Interviewer: A lysine juts from a strand of this Anopheles galectin, right where an antibody Fv is modelled to sit. These are the sequences.

Target: MALMLPIFNPEMPCLGAILGGLQPGKKIIVQGTLTADRFNINLQYGPEVDPRDDTALHLSIRPGDRRIVRNTYVDQCWQDEERSGGCPISTGEPFTLEIRVKDTHYSIRFNDEKYCTFSHRMPFEMVNFIHLGAGASIDSVLETF

Starting Fv: VH: QVQLQESGPGLVKPSETLSLTCTVSGFSISRHHWHWVRQAPGKGLEWLGVIDQDGYTYYNTPFTSRLTISVDTSKNQFSLKLSSVTAADTAVYYCAREDVSTLDHWGQGTLVTVSS VL: EIVLTQSPDFQSVTPKEKVTITCRASQSIGLYLHWYQQKPDQSPKLLIKHTSILESGIPSRFSGSGSGTDFTLTINSLEAEDAATYYCQQYYSRSLTFGQGTKLEIK

Here is the predicted structure of the unmutated complex.
């Protein structure tokens, strides 16, 4: 069952609705603490996770591997991974993630520090759900400008 | 400890350009979003606009033709230019930092009077 | 534009009384509302974020509630230092707006 944003202290995993899709200047802010060695965040075209709906931005946060994998999921297939930049957050420490929508890319920040960009491979206007997998305790999920 | 300080001329003639600078200390300007807000004497707060860490700006609708917000990362400063001012632009001007959607740090404010 | 209308505009209050300030939005804004306090000759100060969450260092006598279009700031036992103007501010829209302000003065 999808929650309406803003979300505070949800049971994990959780699904949030992005009403009306994304637009340039919109940002999603996630605050929480990693509790495991993998935590996935997905901006999706629909609510399903098995099989997962098409995903415009997948972030797989892997502190043990010292990386964050960025990808898209289209027609039940993973596309090309982007893995550079290391992992700026650690298990057990609070983090703030900001995903900001720009005309040509997502701008991704952790703890107020620019981490990477991810060029749009799929229309951002169709993104209507955010799925947060197991592996973190989440304090808040906000959708704002 | 984050501190913001507005600076600029306190008196501007009608039809000229109001120009202010906000100097940020104790924090890198490239990490947050930065706002200008003003308050006419005896009146409420009016939001003017914002610049993000990538230099993208968004202005309150009445000001879109007259307002420019810019950033100078080498000086850790961001600025306001408001063209074609009138007496209605007389106000205390505040700069502010945005943290997780809140305006959590504000400058002291500087009064700008528009008068002939 | 999202218009925030506060009530009352002005209130003369007695210490230790419960004070309620309202903010009404011209359209639903969910929980996307902050409250600021501005004491005379000072900059605004963040008081309550996301409708109901106190900012660090704010006394527990302050509380916020509401959702959608109707929001309330409550001061449960007024202190003399709470004499100030209070502003609600929405962040639902890309263009931020403030309410017109509510001025509290001590009798």
């Amino acid at each position: 069952m999808a929650l309406m944003l803003p979300i505070f202290n949800p049971e994990m995993p959780c699904l949030g609705a992005i009403l009306g899709g994304l637009q340039p200047g919109k940002k999603i802010i996630v605050q929480g603490t990693l509790t495991a060695d993998r935590f996935n965040i997905n901006l999706q075209y629909g609510p399903e996770v098995d099989p997962r709906d098409d995903t415009a931005l997948h972030l797989s946060i892997r502190p043990g591997d010292r990386r964050i994998v960025r990808n898209t999921y289209v027609d039940q297939c993973w596309q090309d991974e982007e893995r550079s930049g290391g992992c700026p957050i650690s298990t057990g420490e609070p983090f703030t993630l900001e995903i900001r929508v720009k005309d040509t890319h997502y701008s991704i920040r952790f703890n107020d520090e620019k981490y990477c960009t991810f060029s749009h491979r799929m229309p951002f206007e169709m993104v209507n759900f955010i799925h947060l997998g197991a592996g973190a305790s989440i304090d808040s999920v906000l959708e704002t400008f | 400890q984050v501190q913001l300080q507005e600076s600029g001329p306190g008196l501007v003639k009608p039809s000229e350009t109001l120009s202010l600078t906000c100097t940020v200390s104790g924090f890198s300007i490239s990490r947050h979003h930065w706002h200008w807000v003003r308050q006419a004497p005896g009146k409420g707060l009016e939001w003017l606009g914002v610049i993000d860490q990538d230099g993208y700006t968004y202005y309150n609708t009445p000001f879109t033709s007259r307002l420019t917000i810019s950033v100078d990362t080498s000086k850790n400063q961001f600025s306001l230019k408001l063209s074609s001012v009138t007496a209605a632009d007389t106000a205390v001007y505040y700069c502010a930092r945005e943290d997780v959607s809140t305006l959590d740090h504000w400058g002291q404010g500087t009064l700008v009077t528009v008068s002939s | 534009e999202i218009v925030l209308t506060q009530s009352p505009d002005f209130q003369s209050v007695t210490p230790k009384e419960k004070v309620t300030i309202t903010c009404r939005a011209s359209q639903s804004i969910g929980l996307y509302l902050h409250w600021y306090q501005q004491k005379p000759d000072q900059s605004p100060k963040l008081l309550i974020k996301h409708t109901s969450i106190l900012e660090s260092g704010i006394p527990s006598r302050f509380s916020g509630s509401g959702s959608g279009t109707d929001f309330t700031l409550t001061i449960n036992s007024l202190e003399a230092e709470d004499a100030a103007t209070y502003y609600c501010q929405q962040y639902y829209s890309r263009s931020l707006t403030f309410g017109q302000g509510t001025k509290l003065e001590i009798k």

Designer: All structures and outcomes here are computational predictions, not measurements. HC and LC mark the binder's heavy and light chains, each numbered sequentially rather than by an antibody scheme.

Interviewer: How does the mutant LC Y91->T/R94->Y, in CDR-L3, compare with the start?

Designer: It ranks far lower. In the start, LC Y91 rests on target T144 and hydrogen-bonds to it through its own backbone. LC R94 lies against target F145 and hydrogen-bonds to the backbone of target P24. The mutant has no reliable placement, and the pair alone cannot tell us which substitution is responsible.

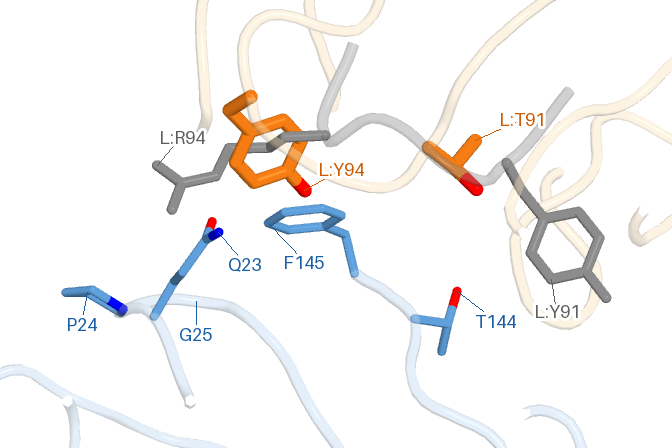
LC Y91->T/R94->Y near target P24, T144 and F145, with old side chains gray, new ones orange and target residues blue. Each close-up shows one of several predicted models, with close polar atoms joined by dashes; the text follows the consensus of the predictions, so the two can differ.

Interviewer: What about LC R94->L alone?

Designer: The calculation strongly disfavors it and finds no dependable pose. Leucine could offer target F145 a nonpolar surface, but its side chain cannot donate a hydrogen bond to target P24, which may be the problem.

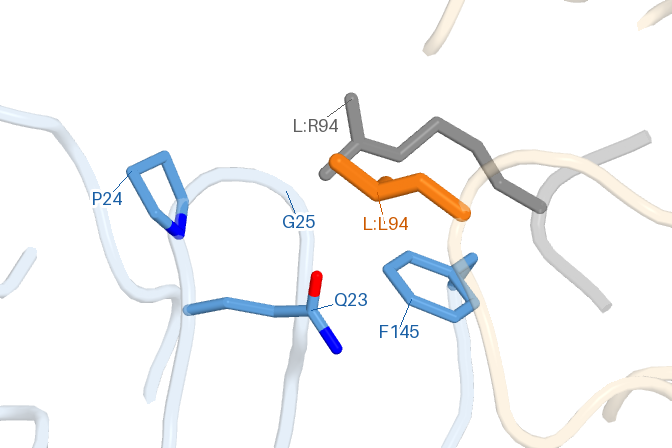
LC R94->L beside target P24, G25 and F145.

Interviewer: And LC Y91->E?

Designer: It underperforms badly in silico, and its docking is uncertain. Replacing the ring against target T144 with a carboxylate probably sacrifices packing and puts a charge where water has poor access.

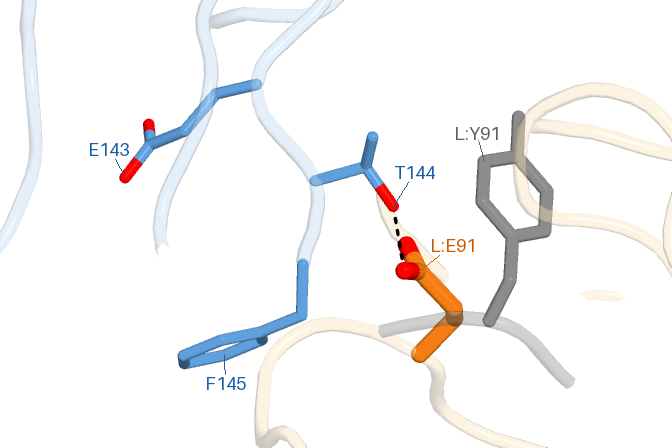
LC Y91->E beside target E143, T144 and F145.

Interviewer: What does LC H50->I do in CDR-L2?

Designer: It is predicted to be very harmful. The histidine lies against target F8 and L142, whereas the isoleucine mutant cannot be placed with confidence. Hydrophobicity alone seems insufficient, perhaps because a branched side chain fits less well than a flat ring.

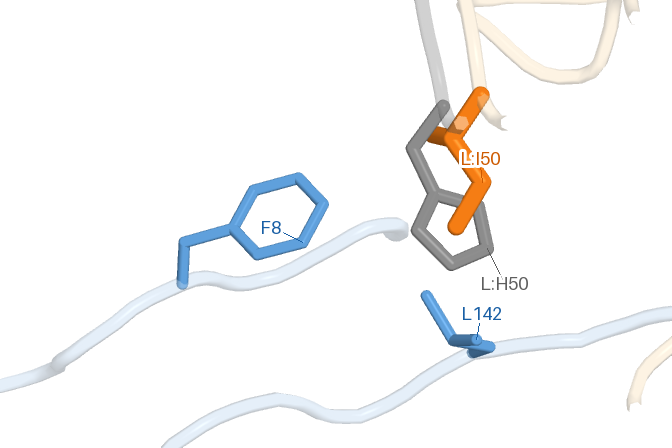
LC H50->I with target F8 and L142.

Interviewer: How about LC R94->N?

Designer: It is far inferior by the score, with no trustworthy pose. Asparagine can donate hydrogen bonds, but it is probably too short to reach the target's P24 backbone while covering F145.

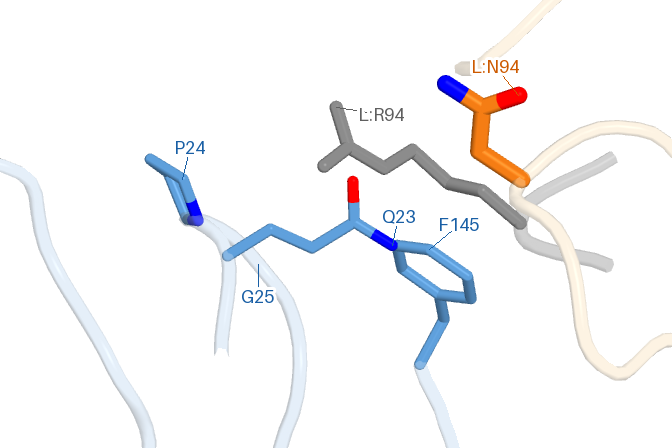
LC R94->N near target P24, G25 and F145.

Interviewer: And LC H50->W?

Designer: That is predicted to be harmless, ranking about level, so the start remains the running best. Tryptophan keeps the contacts with target F8 and L142 and adds P6. Further contacts appear elsewhere, including HC V100 against target T144, without a net benefit. Taken with isoleucine, this suggests that the position suits an aromatic ring.

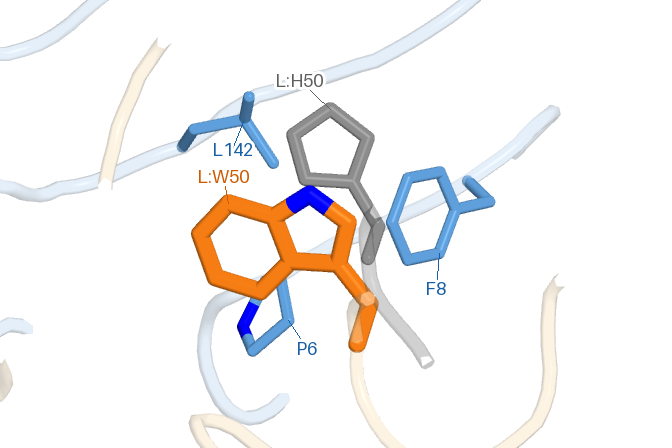
LC H50->W with target P6, F8 and L142.

Interviewer: What happens with LC R94->F?

Designer: It ranks far lower, and the complex is too uncertain to interpret. A ring might pair with target F145, but it cannot replace the hydrogen bond to target P24. Arginine's long, flexible stem and charged tip seem to be what tyrosine, leucine, asparagine and phenylalanine all fail to match.

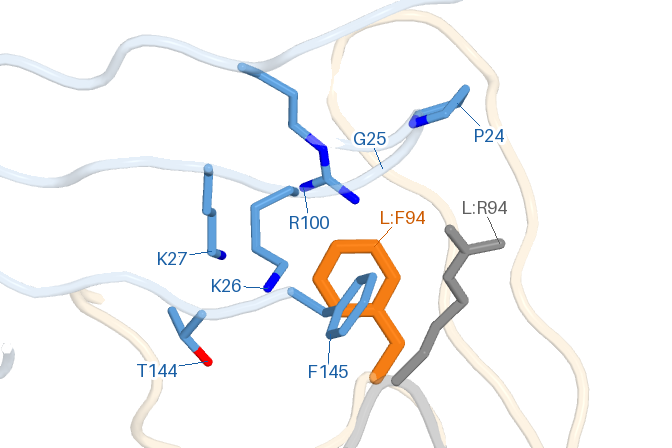
LC R94->F laid onto the earlier design's pose, near target P24, K27 and F145.

Interviewer: How does HC D54->Y fare in CDR-H2?

Designer: The calculation heavily disfavors it. The aspartate forms a salt bridge with target K102, and the mutant has no convincing pose. Tyrosine removes the charge and adds bulk, and either could matter.

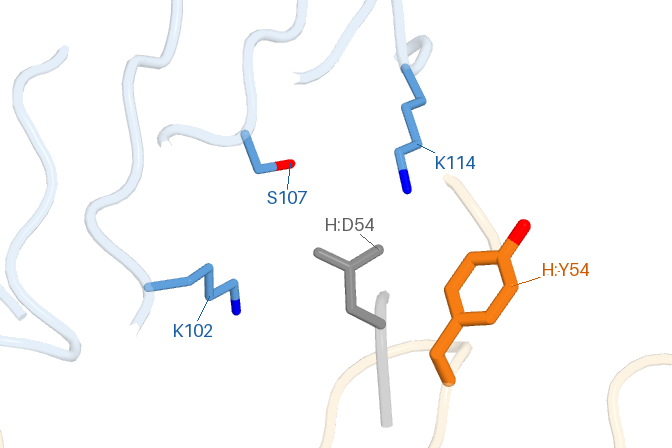
HC D54->Y laid onto the earlier design's pose, near target K102, S107 and K114.

Interviewer: What about LC G30->I in CDR-L1?

Designer: It ranks far higher and becomes the running best. Glycine makes no consistent contact, while isoleucine settles against target P6. The gain plausibly comes from covering that nonpolar ring, and replacing glycine may also stiffen the loop.

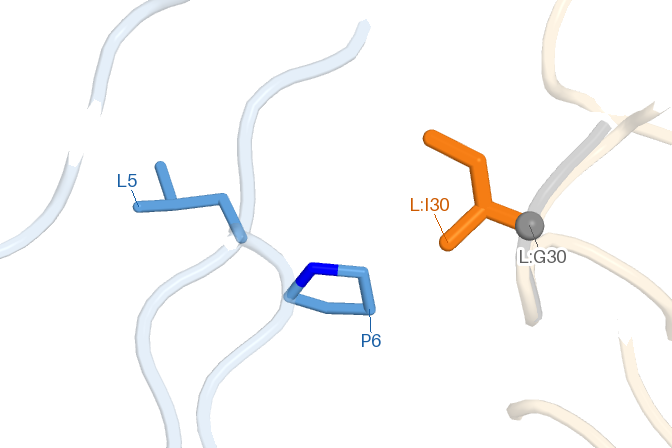
LC G30->I beside target L5 and P6.

Interviewer: On that background, what does HC R31->H/E98->M do?

Designer: The ranking is essentially unchanged, so neither substitution is kept. In CDR-H1, histidine trades arginine's salt bridge with target E113 for hydrogen bonds to target D112. In CDR-H3, methionine gives up the salt bridge with target K27 and finds no lasting partner. HC D52 also switches from target K102 to R100. Gains and losses may cancel, but neither substitution is isolated.

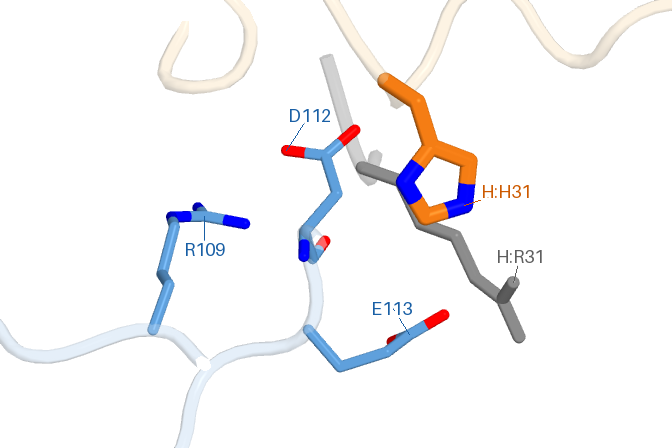
HC R31->H with target R109, D112 and E113.

Interviewer: And HC S101->D in CDR-H3?

Designer: It is much inferior by the score. Serine only grazes target K27, I29 and T144. Aspartate presses on T144 without forming a salt bridge to K27. That lysine gains a hydrogen bond to the HC V100 backbone but loses contact with HC H33. My inference is that a partly buried charge disturbs its surroundings.

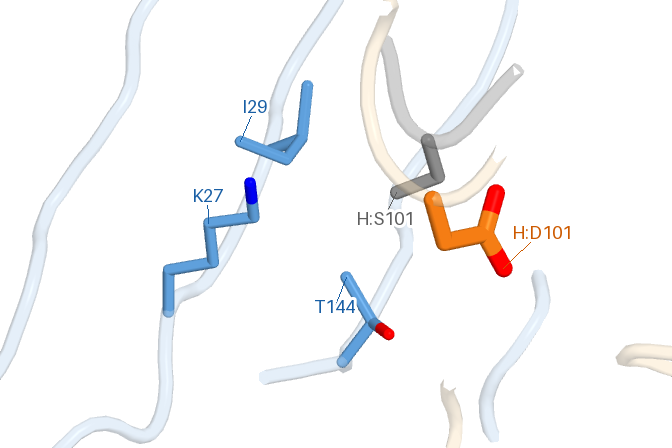
HC S101->D near target K27, I29 and T144.

Interviewer: What happens with LC Y32->G in CDR-L1?

Designer: It is predicted to be severely harmful, leaving no reliable pose. The tyrosine lies against target P6 and E143 and hydrogen-bonds to the E143 backbone. Glycine has no side chain to fill that space and may loosen the loop too.

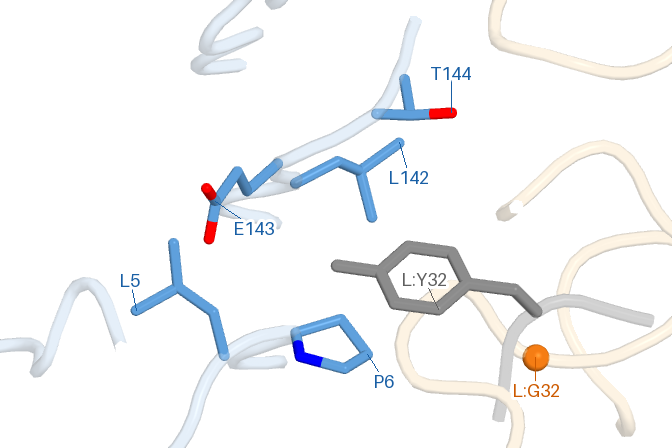
LC Y32->G laid onto the earlier design's pose, near target P6, L142 and E143.

Interviewer: How about LC L31->V/Y91->F?

Designer: It underperforms by a wide margin in silico. The shorter valine in CDR-L1 keeps contact with target P6 but loses F8. Phenylalanine merely brushes target T144 and F145, and the backbone hydrogen bond to T144 disappears. Both substitutions look conservative, yet both lose packing, and either could account for the drop.

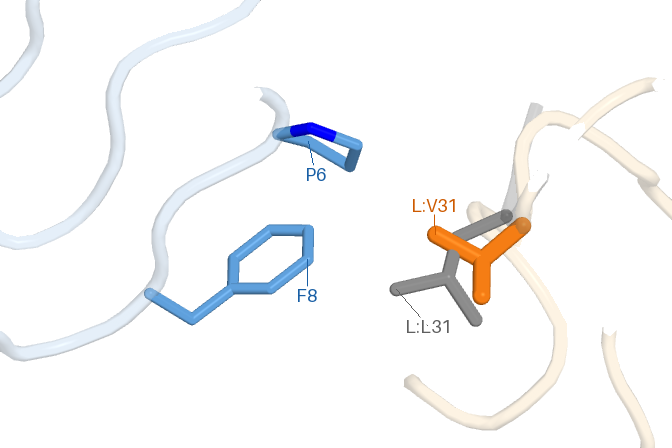
LC L31->V beside target P6 and F8.

Interviewer: What does HC Q53->D/S101->A do?

Designer: The calculation favors it, making it the new running best. In CDR-H2, glutamine simply leans on target R109, whereas aspartate forms salt bridges with target R100, K102 and R109. Alanine sits against target T144 without the charge that aspartate brings to HC position 101. The HC S30 backbone also gains a hydrogen bond to target R109. Charge pairing and a snug, small side chain may both help, but their contributions cannot be separated.

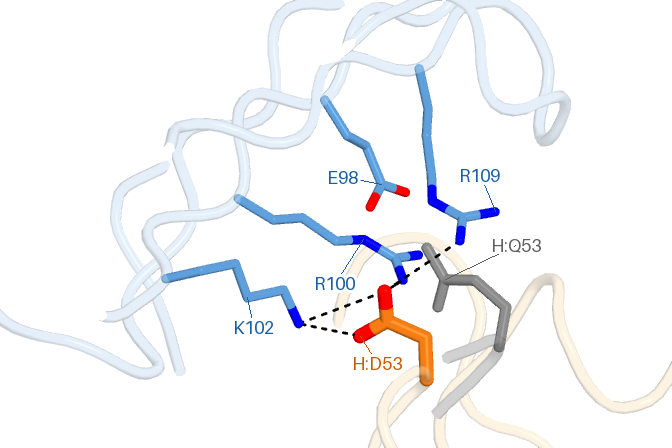
HC Q53->D with target R100, K102 and R109.

Interviewer: And HC H33->D in CDR-H1?

Designer: It outperforms the running best in silico and replaces it. Histidine touches and hydrogen-bonds to target K27, while aspartate forms salt bridges with both target K27 and R100. An acid probably suits this spot because it has positive partners within reach.

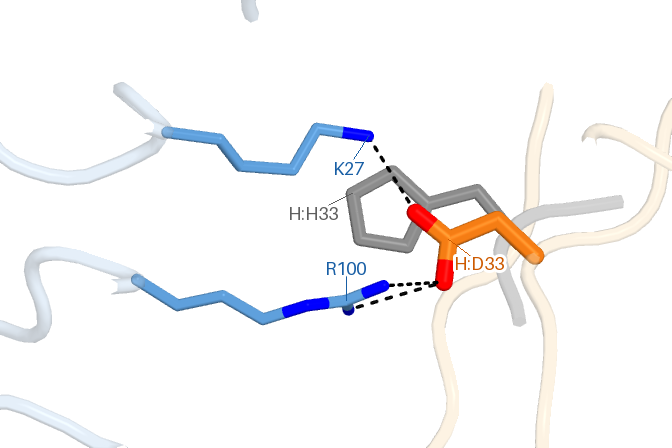
HC H33->D with target K27 and R100.

Interviewer: Which design is best overall?

Designer: The one carrying HC H33->D/Q53->D/S101->A and LC G30->I. It ranks far above the start and has a confidently predicted interface. In this model, LC I30 rests on target M4 rather than P6, and HC D53 pairs with target R100, R109 and K114.

Final Fv: VH: QVQLQESGPGLVKPSETLSLTCTVSGFSISRHDWHWVRQAPGKGLEWLGVIDDDGYTYYNTPFTSRLTISVDTSKNQFSLKLSSVTAADTAVYYCAREDVATLDHWGQGTLVTVSS VL: EIVLTQSPDFQSVTPKEKVTITCRASQSIILYLHWYQQKPDQSPKLLIKHTSILESGIPSRFSGSGSGTDFTLTINSLEAEDAATYYCQQYYSRSLTFGQGTKLEIK

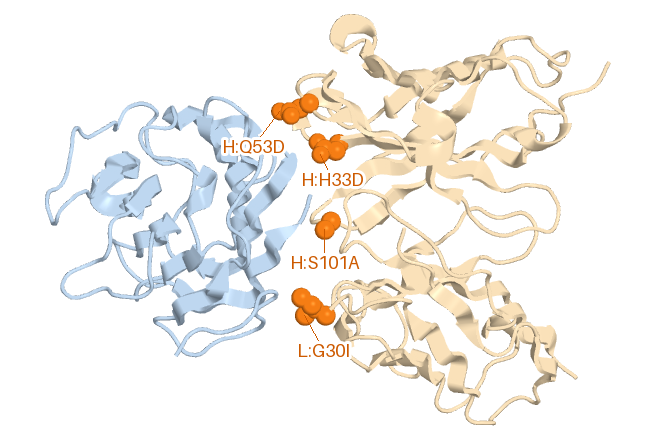
The whole final complex, with the target pale blue, the binder pale orange and side chains that differ from the start as orange spheres.

Interviewer: So what does this target want from a binder?

Designer: The predictions favor acids at HC 33, 53 and 54, facing the target's basic patch of K27, R100, K102, R109 and K114. They also favor a small, neutral side chain at HC 101, although the gains at HC 53 and 101 are seen only together.

Over the target's nonpolar M4, P6, F8 and L142, they favor isoleucine at LC 30, tyrosine at LC 32 and an aromatic ring at LC 50. Arginine suits LC 94 beside target F145, and tyrosine at LC 91 and leucine at LC 31 appear worth keeping, the leucine on less direct evidence.

They disfavor stripping away those rings, replacing that arginine, or putting an acid at LC 91 or HC 101, next to target T144. Negative charge seems to pay only where it meets a basic side chain.